# Editing a helical minibinder against a phage protein

Our target was a phage protein from bacteria, possibly a single domain of a larger chain.

Target sequence: MTHEAILNQLGYTPNEALSLQLARIEDNTQGYEKIIKHILDLHEALKTDESYVAMSNSNDYFKIKIDATGEISASDAMEKINHFADKYKVNLQKVEGKPTYYILGFAA

The binding site spanned strands, loops and the end of a helix, and combined charged and polar groups with a tyrosine-bearing patch. Facing it was a minibinder of 66 residues.

Starting binder: MTPEERIDAAKKELKTRASSRAEVAQIAQDNLREIVELAKEKYGAEEAAKILEDFFEDVIDIANRV

Co-folded model of the target and the binder:
Amino acid sequence: MTHEAILNQLGYTPNEALSLQLARIEDNTQGYEKIIKHILDLHEALKTDESYVAMSNSNDYFKIKIDATGEISASDAMEKINHFADKYKVNLQKVEGKPTYYILGFAA
Amino acid sequence: MTPEERIDAAKKELKTRASSRAEVAQIAQDNLREIVELAKEKYGAEEAAKILEDFFEDVIDIANRV
Repeated sequence: MTHEAILNQLGYTPNEALSLQLARIEDNTQGYEKIIKHILDLHEALKTDESYVAMSNSNDYFKIKIDATGEISASDAMEKINHFADKYKVNLQKVEGKPTYYILGFAA
Repeated sequence: MTPEERIDAAKKELKTRASSRAEVAQIAQDNLREIVELAKEKYGAEEAAKILEDFFEDVIDIANRV
């Protein structure tokens, strides 16, 4: 997939700066090619829970943000995230004190 | 009102009203003083700074998607 297609699917309006940001995440994510389509599928699945995948502004990873307004939606988002990580062998890092995970990459 | 409730209200205003990066910046700025005051009152300045950092990350996420 092109950077433009990935950015569009994540809800961005593509530009050069966002494409460069995506390139840094690609370079920093273990096994990116193996998991990028699954990351995009997770993003689509999280929409029903008002949650999303985005490019982190603090480091060169994708992040998962649980932005749900109720306990049922938050629990549903967590189930999707855990299923994604387990099924596709993706290593996540929980951000302490925030409803956020960094997607570190394929864990083998 | 908690800082969390004030931040949620600001984010809702951003998502429903902003249609440009300039509008996102203006709305975020208009809400900033009350968010800072509430966060400092409840948690102190050090923790308030972390809360503000997270708020601005959310603002950037919204701005990149208008």

All structures here were predicted, and the effect of each edit was judged by computation rather than measured.

At the start, the binder's third helix made most of the contacts. Its Asp54, Glu57, Asp58 and Asp61 formed salt bridges with a group of target lysines, Lys63, Lys65 and Lys98. Binder Ile60 rested against target Asn57, binder Asn64 against target Tyr12, and binder Arg65 against target Gly11. From the first helix, Lys11 and Lys15 paired with target Asp67. Every edit was made to the binder, and each variant was compared with its parent, the best design up to that point.

## 1. Arg65→His

With Arg65→His, near the end of the third helix, predicted binding was weaker. The arginine had hydrogen-bonded to the backbone of target Leu10 and Val53. Histidine may have been too short to replace it, but the variant could not be placed reliably on the target, so its contacts were unknown.

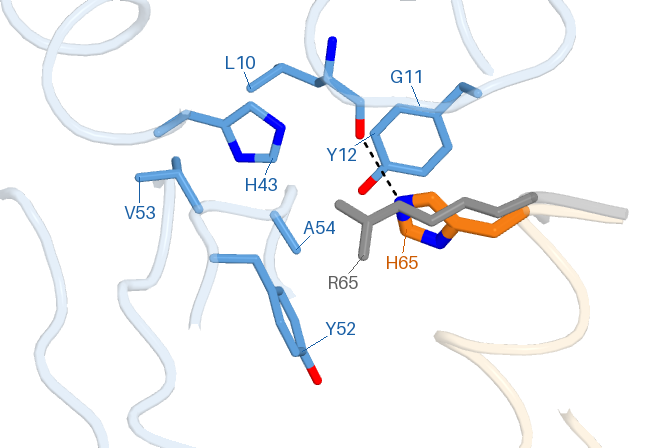
Binder Arg65→His near target Leu10, Gly11 and Val53, with the old side chain in gray, the new one in orange and target residues in blue. Only one of the repeated predictions is pictured each time, with dashes for its possible hydrogen bonds; the text follows the consensus of the predictions, so the two can differ.

## 2. Asp58→Glu + Arg65→Ser

The modelled interface deteriorated with Asp58→Glu + Arg65→Ser. The first edit lengthened the acid that had paired with target Lys65, and the second put a small side chain where arginine had reached the target backbone. No dependable arrangement emerged, and either edit could have been responsible.

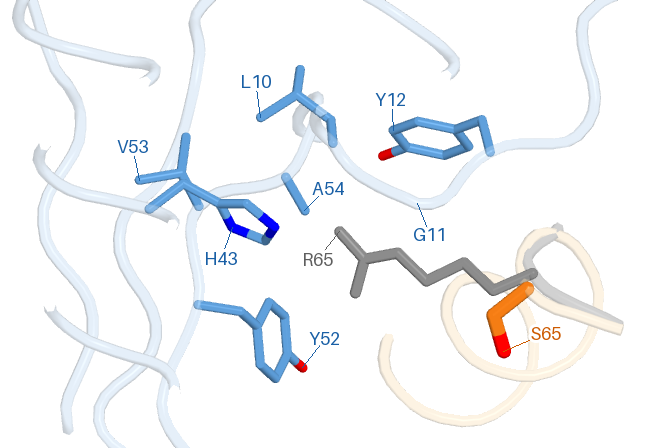
Binder Arg65→Ser, overlaid on the parent's pose, near target Leu10, Gly11 and Val53.

## 3. Lys15→His + Asn64→Phe

The variant carrying Lys15→His + Asn64→Phe was predicted to bind more weakly. A mostly neutral histidine would be a poorer partner than lysine for target Asp67, while phenylalanine added bulk where asparagine had met target Tyr12. With the binder's placement uncertain, both explanations remained guesses.

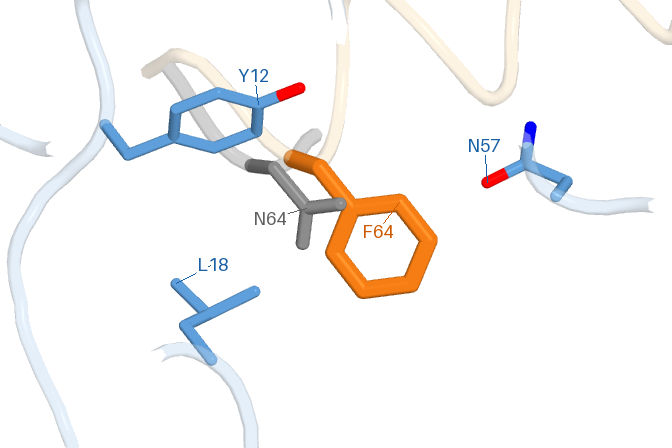
Binder Asn64→Phe with target Tyr12, Leu18 and Asn57.

## 4. Glu57→Asp

With Glu57→Asp, in the third helix, the modelled interface improved greatly. Glutamate had made a hydrogen bond to target Ser58 and a salt bridge to target Lys63. Aspartate gave up the serine, but paired with both Lys63 and Lys65 and hydrogen-bonded to target Asn57, including through backbone.

The charge was unchanged, and the side chain was just one methylene shorter. That apparently positioned the carboxylate better between the target's lysines. This variant became the parent.

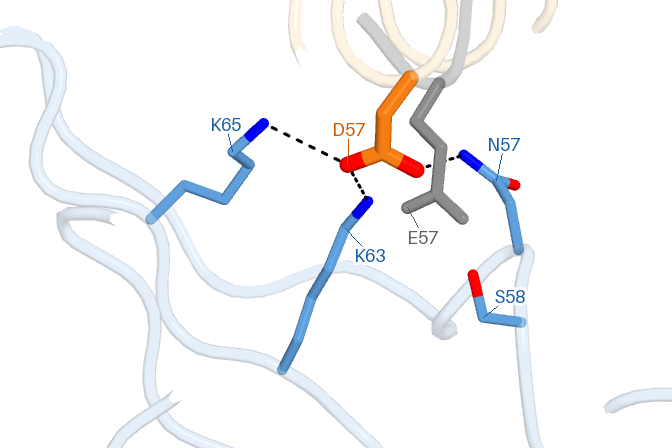
Binder Glu57→Asp among target Asn57, Ser58, Lys63 and Lys65.

## 5. Lys15→Glu + Ala25→Arg

Lys15→Glu + Ala25→Arg made predicted binding weaker. Binder position 15 exchanged its salt bridge with target Asp67 for a close approach between negative charges. Position 25, on the second helix, had no lasting target contact before or after. Elsewhere, binder Asp54 gained a salt bridge to target Lys98, and binder Asp61 lost its packing against target Tyr52. The charge reversal was the likelier cause, although it was not tested alone.

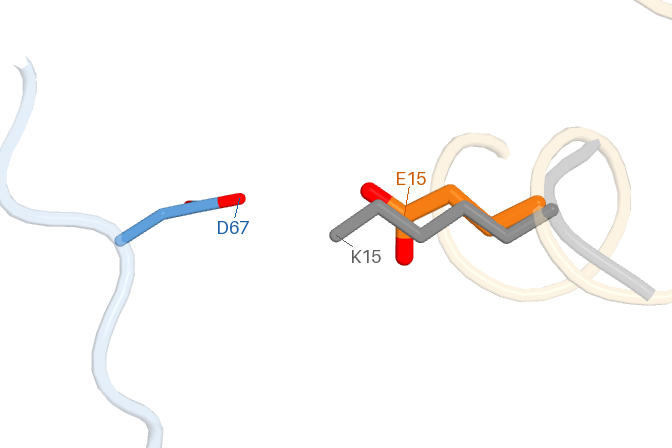
Binder Lys15→Glu beside target Asp67.

## 6. Asp57→Gln + Asp58→Asn + Ile60→Thr + Asn64→Val

Predicted binding was far weaker after Asp57→Gln + Asp58→Asn + Ile60→Thr + Asn64→Val. These edits neutralized acids facing target Lys63 and Lys65 and changed the side chains lying against target Asn57 and Tyr12. Lost charge pairing was a plausible cause, but there was no trustworthy model of the complex in which to check it.

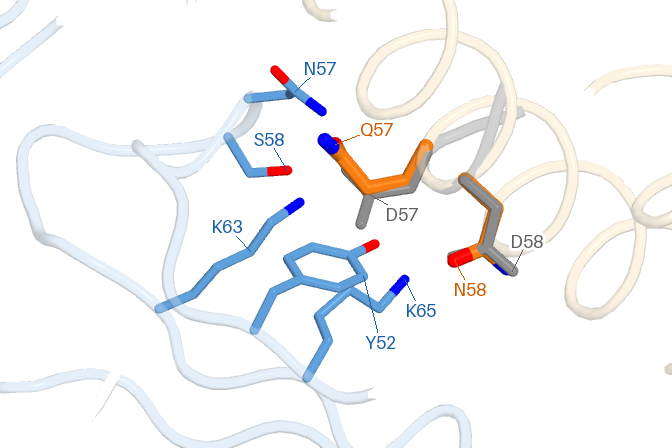
Binder Asp57→Gln + Asp58→Asn, superimposed on the parent's pose, with target Asn57, Lys63 and Lys65.

## 7. Asp57→Asn + Arg65→Glu

The modelled interface deteriorated sharply with Asp57→Asn + Arg65→Glu. Asparagine kept roughly the shape of aspartate without the charge that had attracted the target lysines. Glutamate could not donate the hydrogen bonds that arginine had offered the target backbone. Either loss may have mattered, and the binder's position was left unresolved.

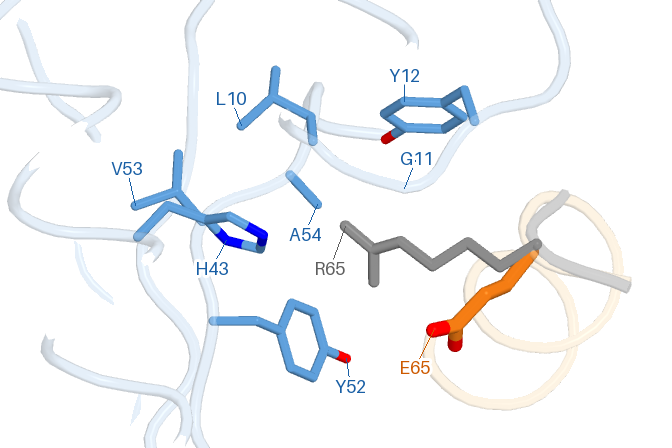
Binder Arg65→Glu, laid over the parent's pose, near target Leu10, Tyr52 and Val53.

## 8. Ala10→Leu + Asp54→Ala + Phe56→Tyr + Asn64→Ser

With Ala10→Leu + Asp54→Ala + Phe56→Tyr + Asn64→Ser, the binder was predicted to bind much more weakly. Its Asp54 had paired with target Lys65 and leaned on target Lys98, and its Asn64 had touched target Tyr12. Trimming them may have cost those contacts. Binder positions 10 and 56 had no consistent target partner, but could have affected the fold. The new complex was too uncertain to settle the matter.

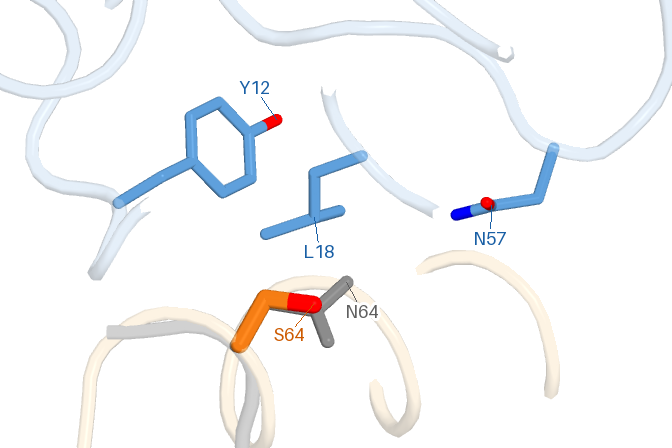
Binder Asn64→Ser with target Tyr12, Leu18 and Asn57.

## 9. Lys15→Ile + Glu53→Tyr + Asp57→Leu + Ile60→Thr

Lys15→Ile + Glu53→Tyr + Asp57→Leu + Ile60→Thr gave much weaker predicted binding. Hydrophobic side chains replaced charged partners of target Asp67, Lys63 and Lys65, probably a poor match for so polar a surface. Binder Ile60 had also contacted target Asn57, whereas Glu53 had only grazed target Lys98. The variant had no reliable placement, and no single edit could be blamed.

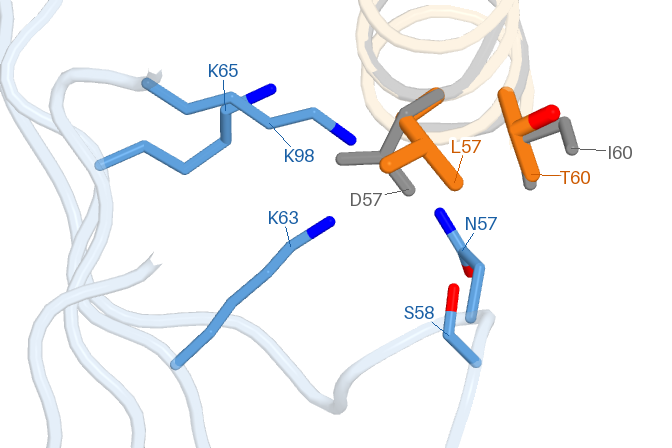
Binder Asp57→Leu + Ile60→Thr, overlaid on the parent's pose, near target Asn57, Lys63 and Lys65.

## 10. Asp8→Asn + Asp58→Thr

The variant with Asp8→Asn + Asp58→Thr was predicted to bind more tightly. On the first helix, Asn8 settled against target Thr69, where aspartate had made no stable contact. Binder Asp58 had paired with target Lys65 but also lay close to the negative target Asp67. Threonine kept a hydrogen bond to the lysine without that repulsion, and binder Asp54 gained a backbone hydrogen bond to the same lysine.

The new contacts, the relief of repulsion or both may have helped. Both edits were carried forward in the new parent.

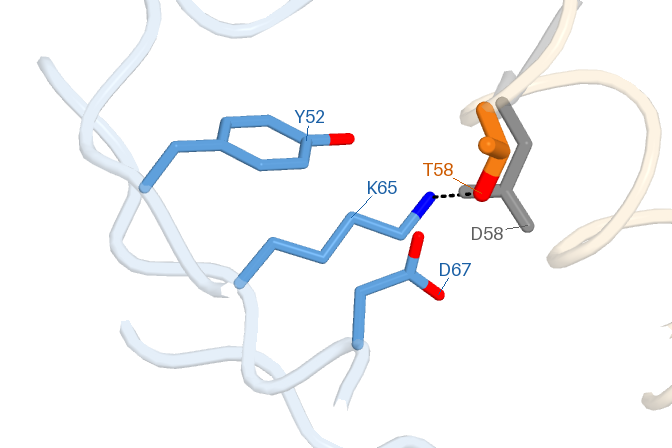
Binder Asp58→Thr with target Tyr52, Lys65 and Asp67.

## 11. Arg65→Ile

After Arg65→Ile, the modelled interface deteriorated. Isoleucine still lay against target Gly11 and Tyr12, but lost arginine's contact with target Tyr52 and its hydrogen bonds to the backbone of Leu10 and Val53. The short, branched side chain apparently covered too little of this patch.

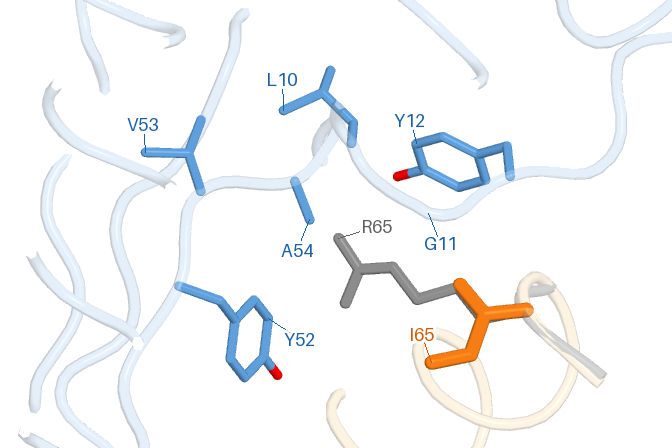
Binder Arg65→Ile near target Gly11, Tyr12 and Tyr52.

## 12. Arg65→Trp

Arg65→Trp left predicted binding about the same. Tryptophan also lost the backbone hydrogen bonds, but unlike isoleucine it reached target Tyr52 as well as Gly11 and Tyr12. Packing by its broad ring may have compensated for the missing bonds. The parent kept its arginine.

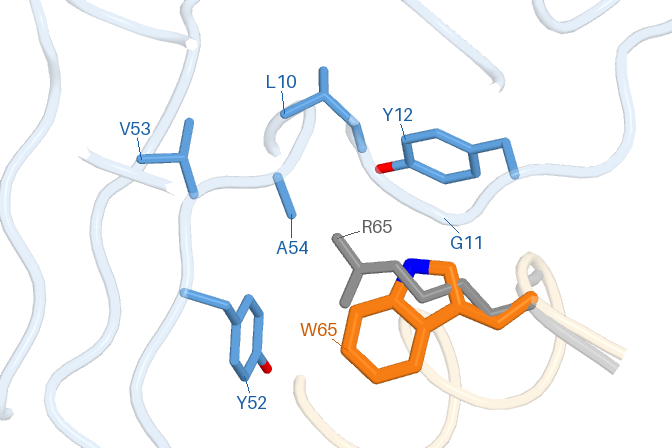
Binder Arg65→Trp near target Gly11, Tyr12 and Tyr52.

## 13. Asn8→Ala + Asp57→Asn + Arg65→Leu + Val66→Gln

Predicted binding became far weaker with Asn8→Ala + Asp57→Asn + Arg65→Leu + Val66→Gln. The edits removed the amide beside target Thr69, the charge between target Lys63 and Lys65, and the arginine on the tyrosine patch. The binder's terminal valine had only brushed target Thr13. New contacts could not be assigned, but sharing Asp57→Asn with variant 7 made the lost charge a suspect.

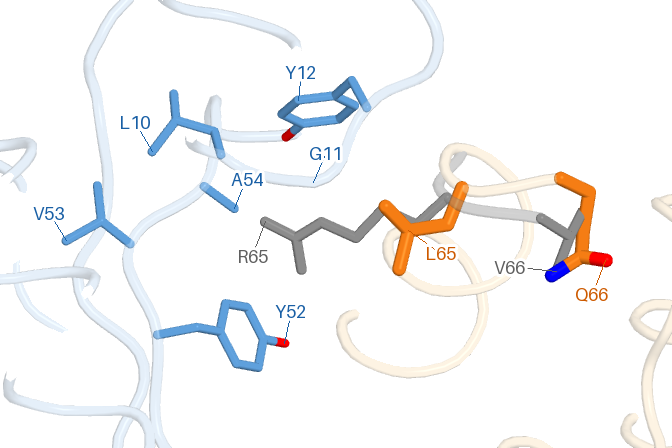
Binder Arg65→Leu + Val66→Gln, superimposed on the parent's pose, with target Gly11, Tyr12 and Tyr52.

## 14. Lys40→Val

With Lys40→Val, the modelled interface was essentially unchanged. Neither side chain at this second-helix position made a persistent target contact, which probably explained the indifference. The edit was not kept.

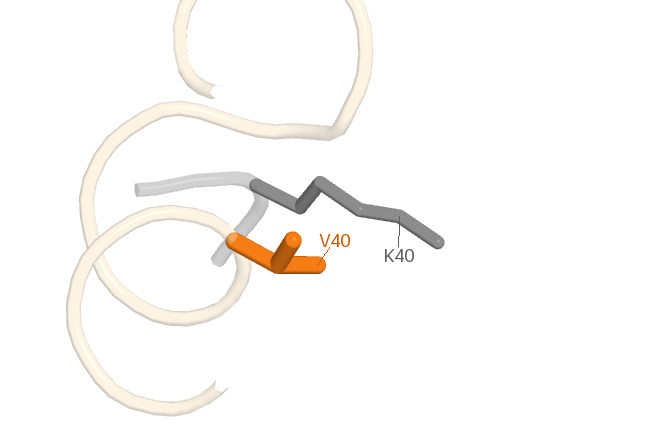
Binder Lys40→Val, with no target residue near enough to be drawn.

## 15. Ser20→Thr + Ala39→Leu + Ala45→Pro + Arg65→Trp

Ser20→Thr + Ala39→Leu + Ala45→Pro + Arg65→Trp made predicted binding stronger. Tryptophan again covered target Gly11, Tyr12 and Tyr52 without arginine's hydrogen bonds, an exchange that had been neutral alone. The other edits, in a loop, the second helix and the third helix respectively, had no regular target contact before or after.

Binder Asp54 gained packing against target Lys98, but it had also done so in variant 11. The contacts therefore did not explain the gain, though an effect on the binder's fold was possible. All four edits passed into the new parent.

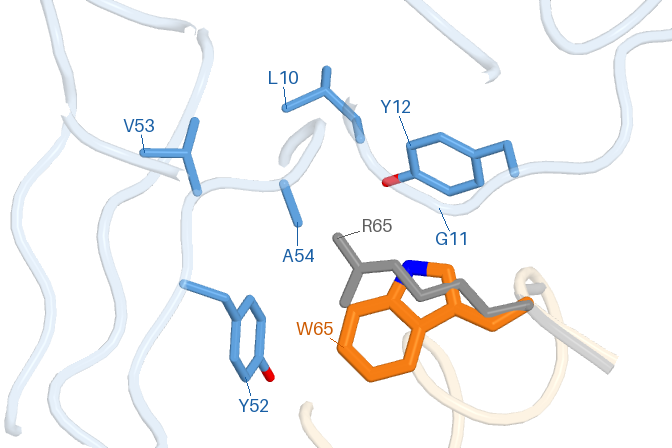
Binder Arg65→Trp with target Leu10, Gly11, Tyr12 and Tyr52.

## 16. Lys50→Asn

Predicted binding hardly changed with Lys50→Asn. At this third-helix position, both lysine and asparagine only skimmed target Lys98, suggesting that the charge mattered little there. The parent stayed as it was.

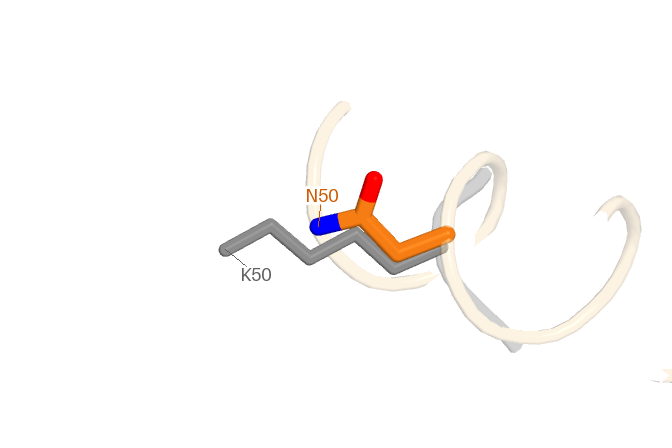
Binder Lys50→Asn, with no target residue within drawing distance.

## 17. Asp57→Glu

With Asp57→Glu, which restored the starting residue, the modelled interface deteriorated greatly. Glutamate turned to target Lys98 for packing and a salt bridge, abandoning aspartate's links to target Asn57, Lys63 and Lys65. A new hydrogen bond from binder Asn64 to target Asn57 did not make up the difference. Together with variant 4, this suggested that the position needed a short reach as well as a negative charge.

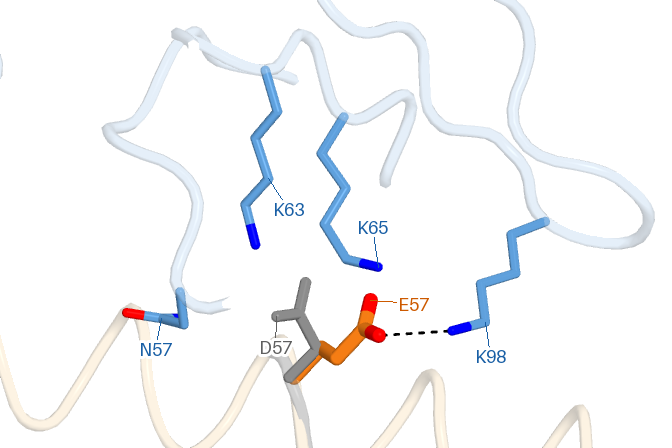
Binder Asp57→Glu among target Asn57, Lys63, Lys65 and Lys98.

## The resulting design and what the target favored

The best design was variant 15, which was predicted to bind far more tightly than the start and had a confidently modelled interface. It carried Asp8→Asn + Ser20→Thr + Ala39→Leu + Ala45→Pro + Glu57→Asp + Asp58→Thr + Arg65→Trp.

Final binder: MTPEERINAAKKELKTRASTRAEVAQIAQDNLREIVELLKEKYGPEEAAKILEDFFDTVIDIANWV

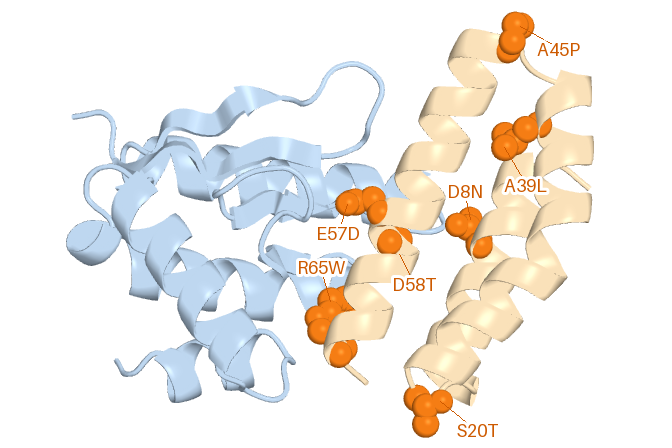
The whole final complex, with the target in pale blue, the binder in pale orange and side chains that differ from the start as orange spheres.

So what did this target want from a binder? The predictions favored an acidic face on the third helix, with binder Glu53, Asp54, Asp57 and Asp61 meeting target Lys98, Lys65 and Lys63. The clearest preference was for aspartate at binder position 57. Even glutamate was far poorer, and every variant that neutralized it fared much worse, although always alongside other edits.

Near target Asp67, the predictions favored lysines at binder positions 11 and 15, the former never varied, and neutral polar residues at 8 and 58, which were introduced together. Binder Ile60 and Asn64 supplied packing against target Asn57 and Tyr12, but neither was tested alone. At binder position 65, the favored side chains were arginine and tryptophan, both large enough to span target Gly11, Tyr12 and Tyr52.

The changes to avoid, as far as these predictions went, were lengthening or neutralizing binder Asp57, placing an acid beside target Asp67, and shrinking the side chain that covered the target's tyrosine patch.